# Design review: an antibody Fv against bacterial acyl carrier protein

Target, acyl carrier protein: MEQIRQVIKKFILENILFEDDENALDYDDSFIEKGIIDSTGVLELVNFIEEEFSVSVDDEEMIPENLDSVNKLAGFVNKKKEN

Starting Fv: VH: QVQLVQSGAEVKKPGSSVKVSCKASGGTSKLPFVSWVRQAPGQGLEWMGWINRNFDAANYAQKFQGRVIITADESSNTAYMELNSLKSEDTAVYYCAKRADSSESSVPIYSLTAFTIWGQGTMVTVSS VL: DIVLTQTPLSLPVSLGDQASISCRSSQSHLYSYRPIYVHWYLQKPGQSPKLLIYKTSNRLSGVPDRFSGSGSGTDFTLKISRVEAEDLGVYFCSQGGPGGRVTFGAGTKLELK

A model of the two together, with the target as the first chain:
Amino acid sequence: MEQIRQVIKKFILENILFEDDENALDYDDSFIEKGIIDSTGVLELVNFIEEEFSVSVDDEEMIPENLDSVNKLAGFVNKKKEN
Amino acid sequence: QVQLVQSGAEVKKPGSSVKVSCKASGGTSKLPFVSWVRQAPGQGLEWMGWINRNFDAANYAQKFQGRVIITADESSNTAYMELNSLKSEDTAVYYCAKRADSSESSVPIYSLTAFTIWGQGTMVTVSS
Amino acid sequence: DIVLTQTPLSLPVSLGDQASISCRSSQSHLYSYRPIYVHWYLQKPGQSPKLLIYKTSNRLSGVPDRFSGSGSGTDFTLKISRVEAEDLGVYFCSQGGPGGRVTFGAGTKLELK
């Protein structure tokens, strides 16, 4: 679980925020509410998640409740890997 | 099996607009996420953009930015692609396409940009 | 955007031949972390494209095992070990980029000599 969070956080910091500071992104920060990632950026992140972790995000699962923070994404990935 | 069924062929004048529909049929898909791809006669495939209704978001290829509007209507399971200010170069077959999700395919596809479901195509001819 | 260059543009074959189609990406990575993956489609005359292989090497269910994909970095290949009549048509590679943007190669027409 923590390894999944670190992979996701590193991707966002390096590729979306271009930031070296680990404190720039907390695991529970809302991507959309805090303006960290816009709604098109979330889809880019979903594609990264699918390819990196070999899980699929179904159409009805592409919702903020699953995707709008590092913790929400990591929890979603972990659930899909257990199934 | 889920199918994407598109509206019929259209003939348009330069400067006008076209709106092509794409309806999910034979399943339970509401089409919250779909891409549009076109192909001019004798030419290759050209991605136009996508819509994700669940995030109220669309993204368009730079070539079409400002001329294309992609929308989706949950109540009718239909997506639309509207292309404005038509030119003769816009003569093409227009496809909607998506990756099958786990409810639509028994084999998981681990990339949203790997399109397993395509509409039949809609020929749009732009002529003066 | 990433450019995908396919070679050859036309590939005349006899049935039973091995065929090899190249797709070269203008970039080796989308980001500092993420490598390029390609997908392969076949489009037969009068039909919509059909996905054969995703993420470079993963053959879809129902696609014959005579099809194989490989590659990394900038260079990707689709091979057909023994061409059959049903394999004729135009092959496209594609990839997904930033923002879920997609680009396609120009296509390779596999046709009888």

The site on the target is mostly helical. It combines a hydrophobic patch (I32, V42, L43, V46, M62, I63, P64, L67) with acidic residues (E44, E50, E51, D58, D59, E60), while target F11 and N15 face the light chain. Numbering is sequential along each chain, and binder residues are marked heavy-chain or light-chain. Every structure and binding outcome here comes from computation, not experiment. Each round edits the template, meaning the best design so far.

Round 1. Light-chain P98A replaces a CDR-L3 proline that grazes target E44. Put simply, the edit is predicted to loosen binding, and it is dropped. Alanine grazes the same residue, while heavy-chain L112 loses its backbone hydrogen bond to target N47. The local contacts do not explain the decline.

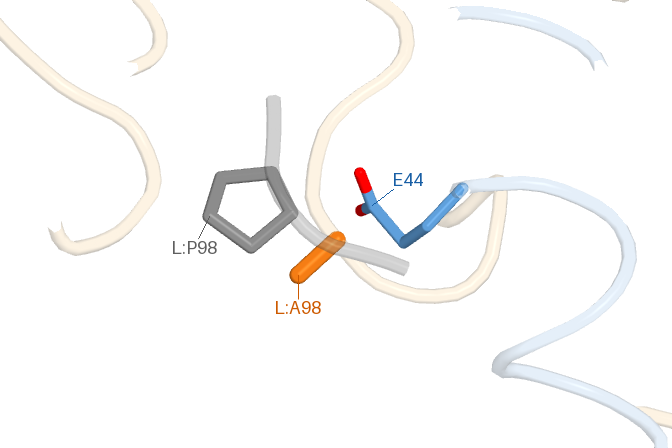
Light-chain P98A beside target E44, with the old side chain gray, the new one orange and target residues blue. In every panel, a dashed line is a polar contact in that particular model; the text counts only contacts that most of the models share.

Round 2. Heavy-chain D101N changes a CDR-H3 aspartate that packs against target D58 and hydrogen-bonds to the D59 backbone, close to both negative charges. Versus the template, predicted binding is stronger, and the edit is kept. Asparagine retains those contacts, packs against target D59 and hydrogen-bonds to E60. Relief of charge repulsion may help, at least in this template.

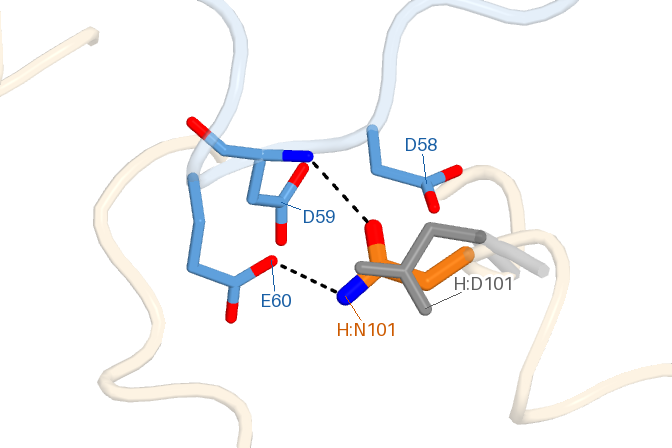
Heavy-chain D101N with target D58, D59 and E60.

Round 3. Light-chain Y31W enlarges a CDR-L1 tyrosine that touches target N15 and hydrogen-bonds to E44. Against the template, it likely ties on predicted binding and is not kept. Tryptophan lies against target F11, N15 and F48 but gives up E44, and some heavy-chain contacts with target M62 and L43 lapse. The added packing may simply offset these losses.

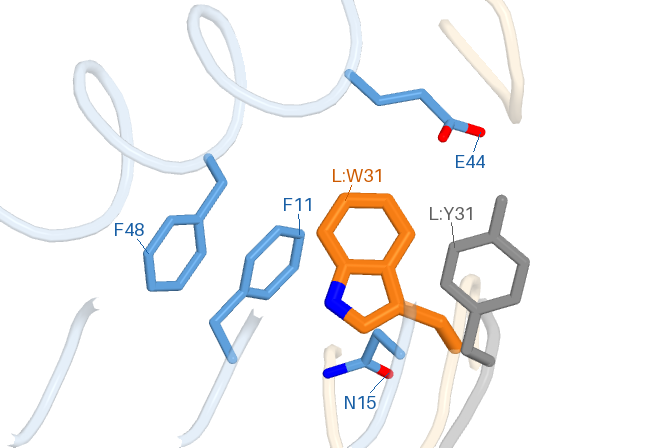
Light-chain Y31W with target F11, N15, E44 and F48.

Round 4. Heavy-chain R99Y replaces a CDR-H3 arginine that forms a salt bridge with target E50 and hydrogen-bonds to the V57 backbone. The predicted outcome is a far looser binder, so the template stands. The variant cannot be placed reliably on the target. Arginine probably anchors the loop to this acidic surface in a way a neutral ring cannot.

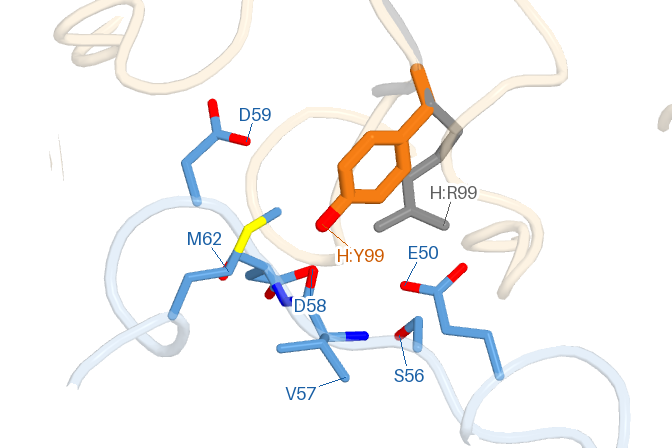
Heavy-chain R99Y laid onto the template's pose, near target E50, V57 and D59.

Round 5. Heavy-chain N101H replaces the asparagine contacting target D58, D59 and E60. Computed binding after the edit is on par with the template's, and asparagine stays. Histidine hydrogen-bonds to target D58 and E60, suggesting that another polar side chain can serve here, although heavy-chain L112 and light-chain R34 lose some contacts.

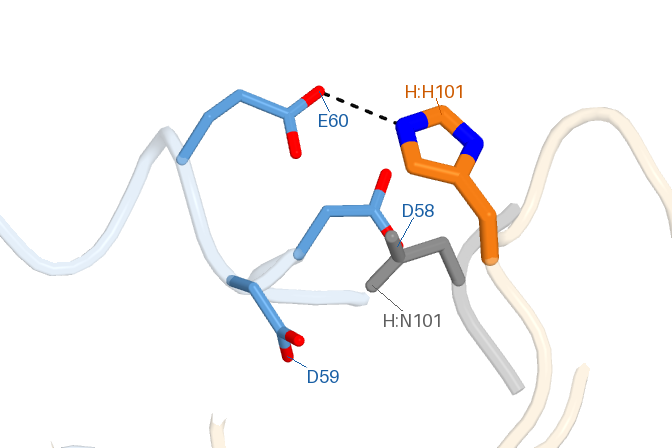
Heavy-chain N101H with target D58, D59 and E60.

Round 6. Heavy-chain N52L/N54S changes CDR-H2, where the first asparagine skims target M62 and the second hydrogen-bonds to the backbones of target D59 and M62. The pair is predicted to favor complex formation and joins the template. Leucine packs against target V42 and M62, and serine against I63. CDR-H1 gains contacts with target D59 and E60, while CDR-H3 loses hydrogen bonds to target N47, E50 and E51. A better match to the hydrophobic patch is plausible, but neither edit can be credited alone.

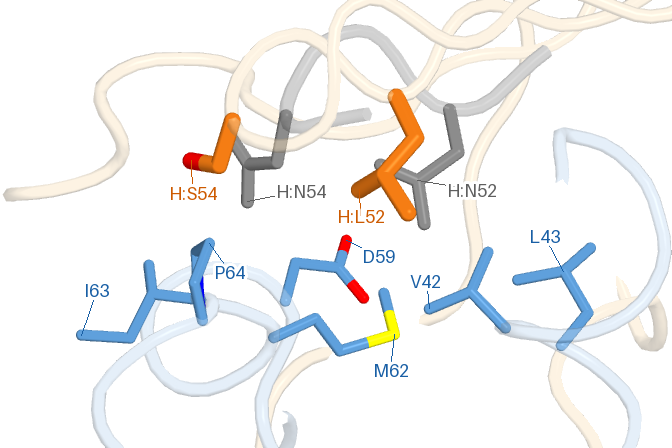
Heavy-chain N52L/N54S with target V42, D59, M62 and I63.

Round 7. Heavy-chain F55W/light-chain Y33F alters a CDR-H2 phenylalanine lying on target I32, V42, M62, I63, P64 and L67, and a CDR-L1 tyrosine against target F11 and N15. Put simply, the modelled binder sticks about as before, and neither edit is kept. Tryptophan covers most of the same patch and hydrogen-bonds to the target M62 backbone, while the light-chain ring keeps its partners. Aromatic packing seems preserved in both places.

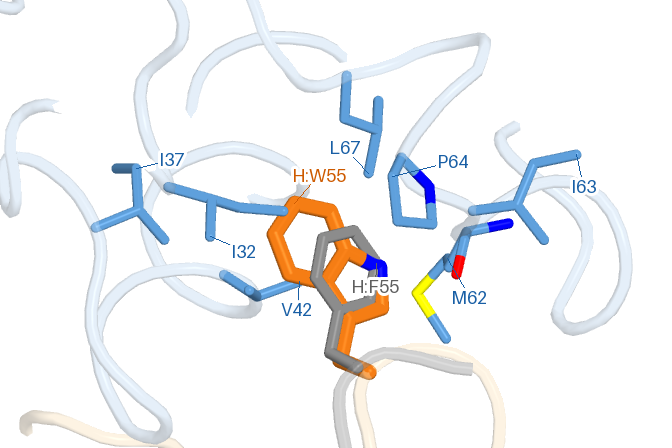
Heavy-chain F55W with target I32, V42, M62, I63, P64 and L67.

Round 8. Heavy-chain K30R changes a CDR-H1 lysine whose backbone hydrogen-bonds to target E60. Versus the template, predicted binding is equivalent, and lysine stays. Arginine only brushes that glutamate, which suggests the backbone bond contributes little.

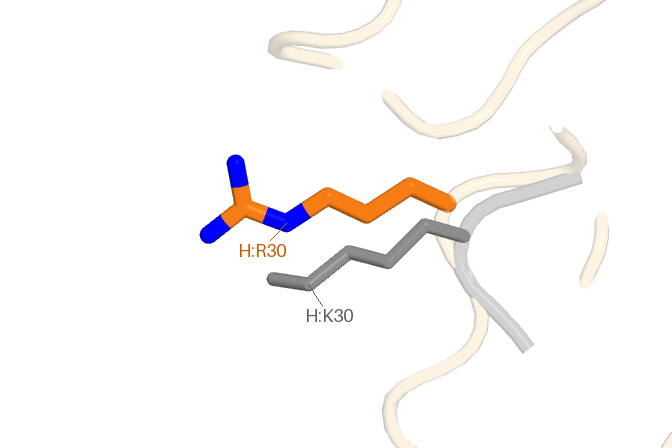
Heavy-chain K30R, with no target residue near enough to draw.

Round 9. Heavy-chain F55Y adds a hydroxyl to the ring on the target's hydrophobic patch. Against the template, it likely wins on predicted binding and is carried forward. Tyrosine packs against target I32, V42, I63 and P64, no longer M62 or L67, and heavy-chain S54 gains a hydrogen bond to the target M62 backbone. Heavy-chain A57 loses its packing with target S39, and heavy-chain K98 its salt bridge to target D59. CDR-H2 may seat better, though these mixed changes give no clear explanation.

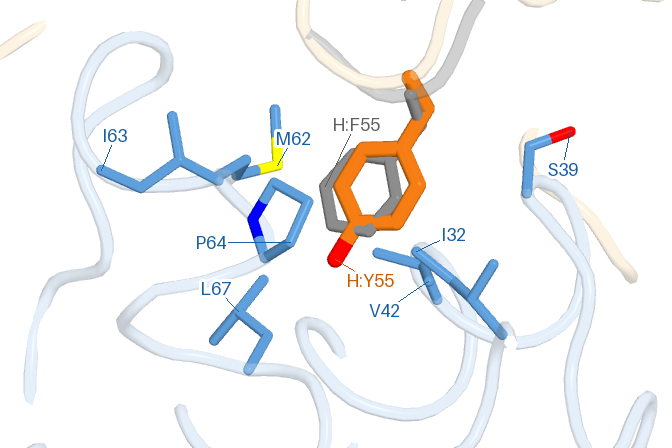
Heavy-chain F55Y with target I32, V42, M62, I63 and P64.

Round 10. Heavy-chain S29N/Y55S changes a CDR-H1 serine at the fringe of target E60 and the tyrosine covering target I32, V42, I63 and P64. The computed outcome is a far looser binder, and both edits are dropped. The new asparagine only grazes target D59, and the new serine target S39. Heavy-chain P32 and F33 lose packing, though CDR-L1 gains contacts. Uncovering the hydrophobic patch is the likeliest cause, but the pair does not isolate it.

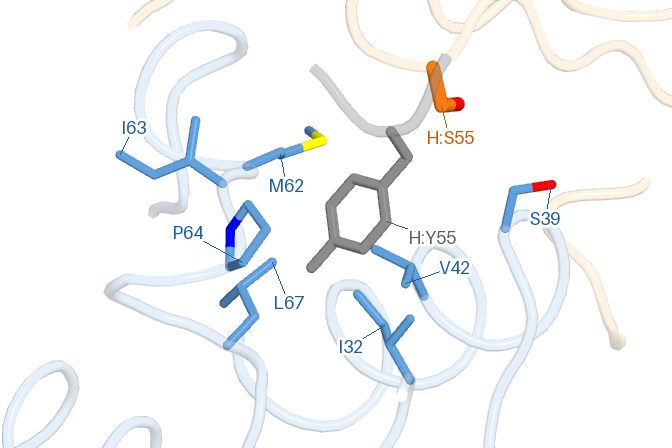
Heavy-chain Y55S with target I32, S39, V42, I63 and P64.

Round 11. Heavy-chain S102Y replaces a CDR-H3 serine that hydrogen-bonds to target D58 through backbone and side chain. Predicted binding afterward matches the template's, and serine stays. Tyrosine keeps the backbone bond and rests against target S56, perhaps making up for the lost side-chain bond.

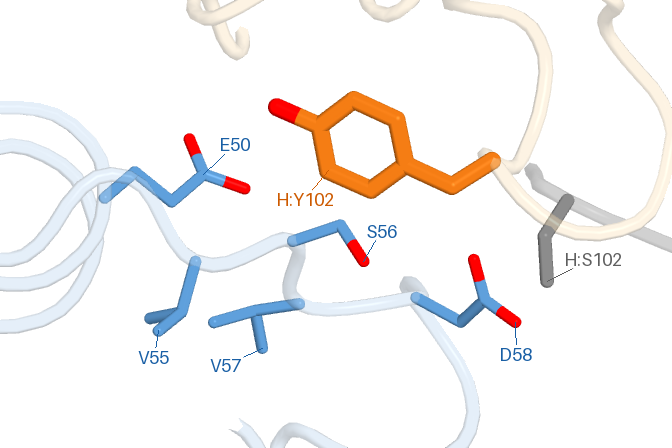
Heavy-chain S102Y with target S56 and D58.

Round 12. Heavy-chain S29G/light-chain G99L changes the serine near target E60 and a CDR-L3 glycine whose backbone hydrogen-bonds to target E44. The pair is expected to leave complex formation about unchanged and is not kept. The new glycine has no stable contact, and leucine preserves the backbone bond. Heavy-chain T28, A57 and K98 gain contacts without evident benefit. Neither new side chain appears to matter much.

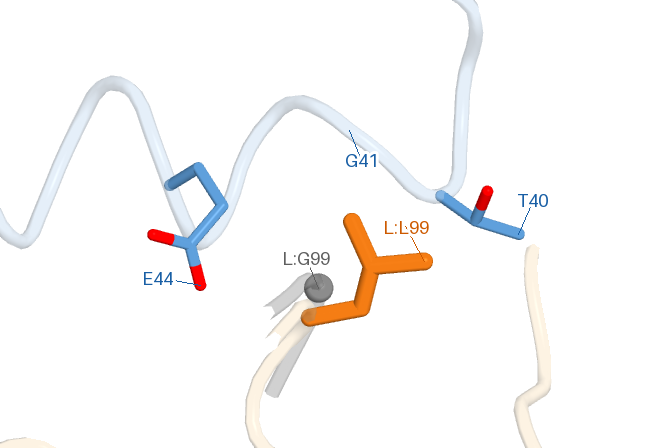
Light-chain G99L with target T40, G41 and E44.

Round 13. Heavy-chain N101D restores aspartate where asparagine contacts target D58, D59 and E60. Put simply, the binder is predicted to hold about as before, and asparagine stays. The hydrogen bond to target E60 disappears and the like charges are close again. The benefit in round 2 therefore seems to depend on the surrounding design, and repulsion alone cannot explain both results.

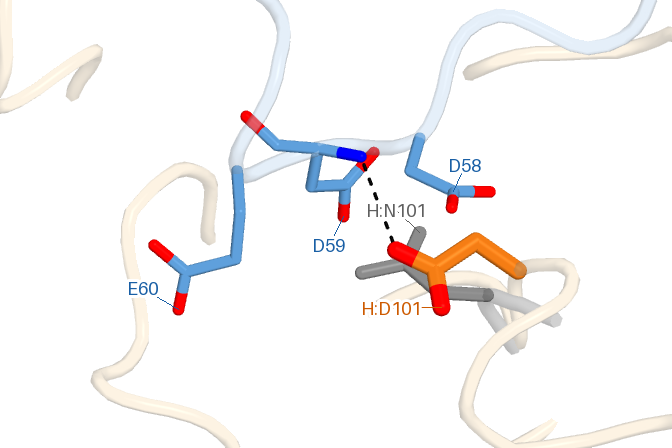
Heavy-chain N101D with target D58, D59 and E60.

Round 14. Light-chain P98A returns on the current template, where proline still skims target E44. Versus this template, computed binding is equivalent, and proline stays. Alanine remains marginal, while heavy-chain K98 regains its salt bridge to target D59. The penalty in round 1 also appears to depend on context.

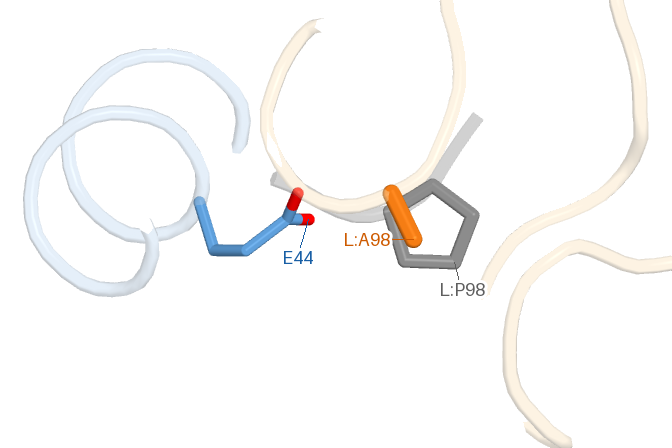
Light-chain P98A beside target E44.

Round 15. Heavy-chain W50Y/Y110T shrinks a CDR-H2 tryptophan on target S39, T40 and L43, and a CDR-H3 tyrosine on target V55 and S56. Against the template, the pair likely ties in modelled binding and is set aside. The new tyrosine keeps only target L43, and threonine makes glancing contacts. Heavy-chain L52 shifts from target M62 to L43, and heavy-chain S54 loses its bond to target M62. The original bulk seems dispensable, at least when both residues change together.

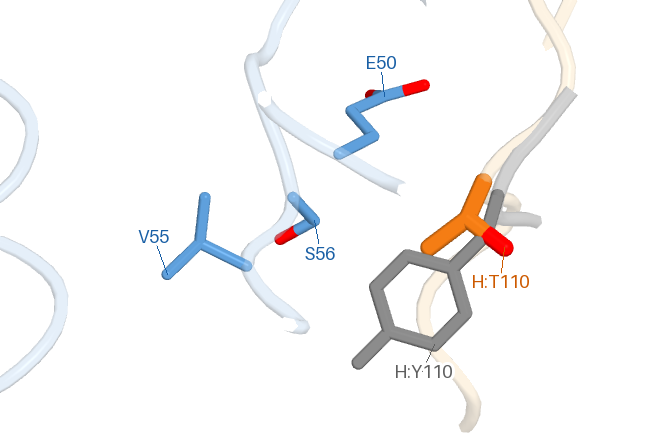
Heavy-chain Y110T with target E50, V55 and S56.

Round 16. Light-chain G99L, now alone, replaces the glycine bonded through its backbone to target E44. The predicted outcome is a binder on par with the template, so glycine stays. The bond persists, presumably because it needs no particular side chain. Heavy-chain Y55, A57 and K98 gain contacts with target M62, S39 and D59 respectively, to no clear effect.

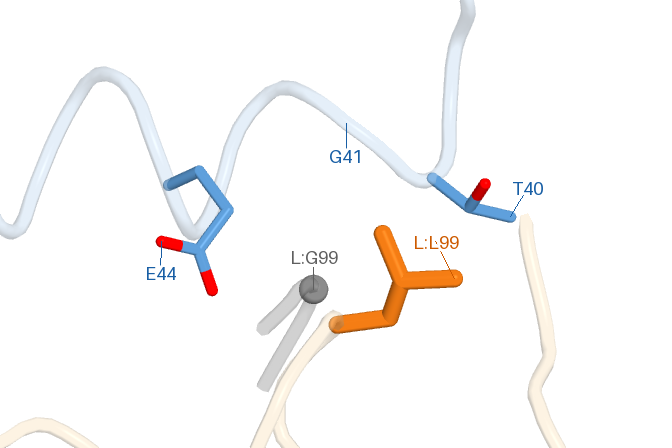
Light-chain G99L with target T40, G41 and E44.

Round 17. Light-chain Y33F removes the hydroxyl from a tyrosine that packs against target F11 and N15 and now hydrogen-bonds to E44. Predicted binding after the edit is level with the template's, and tyrosine stays. Phenylalanine keeps the packing without the hydrogen bond, and heavy-chain Y110 loses contact with target S56. The hydroxyl appears to add little.

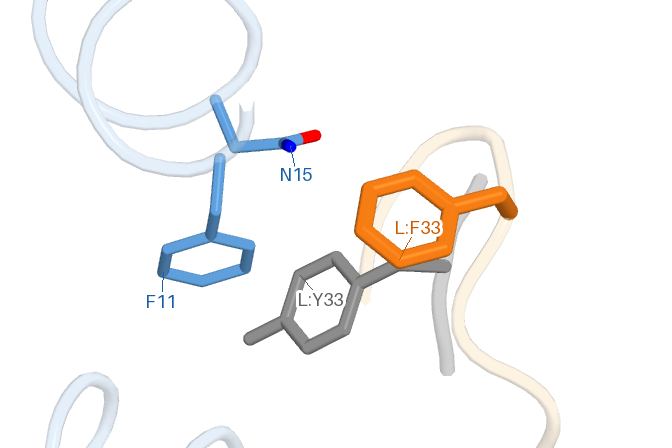
Light-chain Y33F near target F11 and N15, with the old binder laid onto the new pose.

The best design carries heavy-chain N52L/N54S/F55Y/D101N. It is predicted to bind far better than the starting Fv, and its interface is modelled with confidence.

Final Fv: VH: QVQLVQSGAEVKKPGSSVKVSCKASGGTSKLPFVSWVRQAPGQGLEWMGWILRSYDAANYAQKFQGRVIITADESSNTAYMELNSLKSEDTAVYYCAKRANSSESSVPIYSLTAFTIWGQGTMVTVSS VL: DIVLTQTPLSLPVSLGDQASISCRSSQSHLYSYRPIYVHWYLQKPGQSPKLLIYKTSNRLSGVPDRFSGSGSGTDFTLKISRVEAEDLGVYFCSQGGPGGRVTFGAGTKLELK

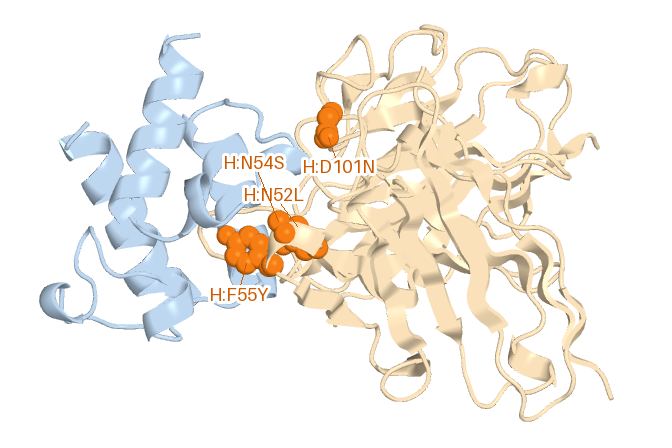
The final complex, with the target pale blue, the binder pale orange and side chains that differ from the start as orange spheres.

On this target, the predictions favor covering the hydrophobic patch with CDR-H2. Heavy-chain position 55 suits an aromatic ring, with tyrosine the best of those tried, alongside leucine and serine as a pair at heavy-chain 52 and 54. Heavy-chain F33 and L112 also pack here but are untested. On the acidic surface, the predictions favor arginine at heavy-chain 99, which bridges to target E50 and D59 in the final model. Asparagine is a reasonable choice at heavy-chain 101, although histidine ties with it, as does aspartate in the later template.

The light chain meets target F11, N15, E44 and E51, and no edit tried on it improves predicted binding. It tolerates aromatic swaps at light-chain 31 and 33, while the backbone bonds at light-chain 99 and heavy-chain 102 survive larger side chains. The predictions argue most strongly against trading heavy-chain R99 for a neutral ring and, on the evidence of a paired edit, against a small polar residue at heavy-chain 55.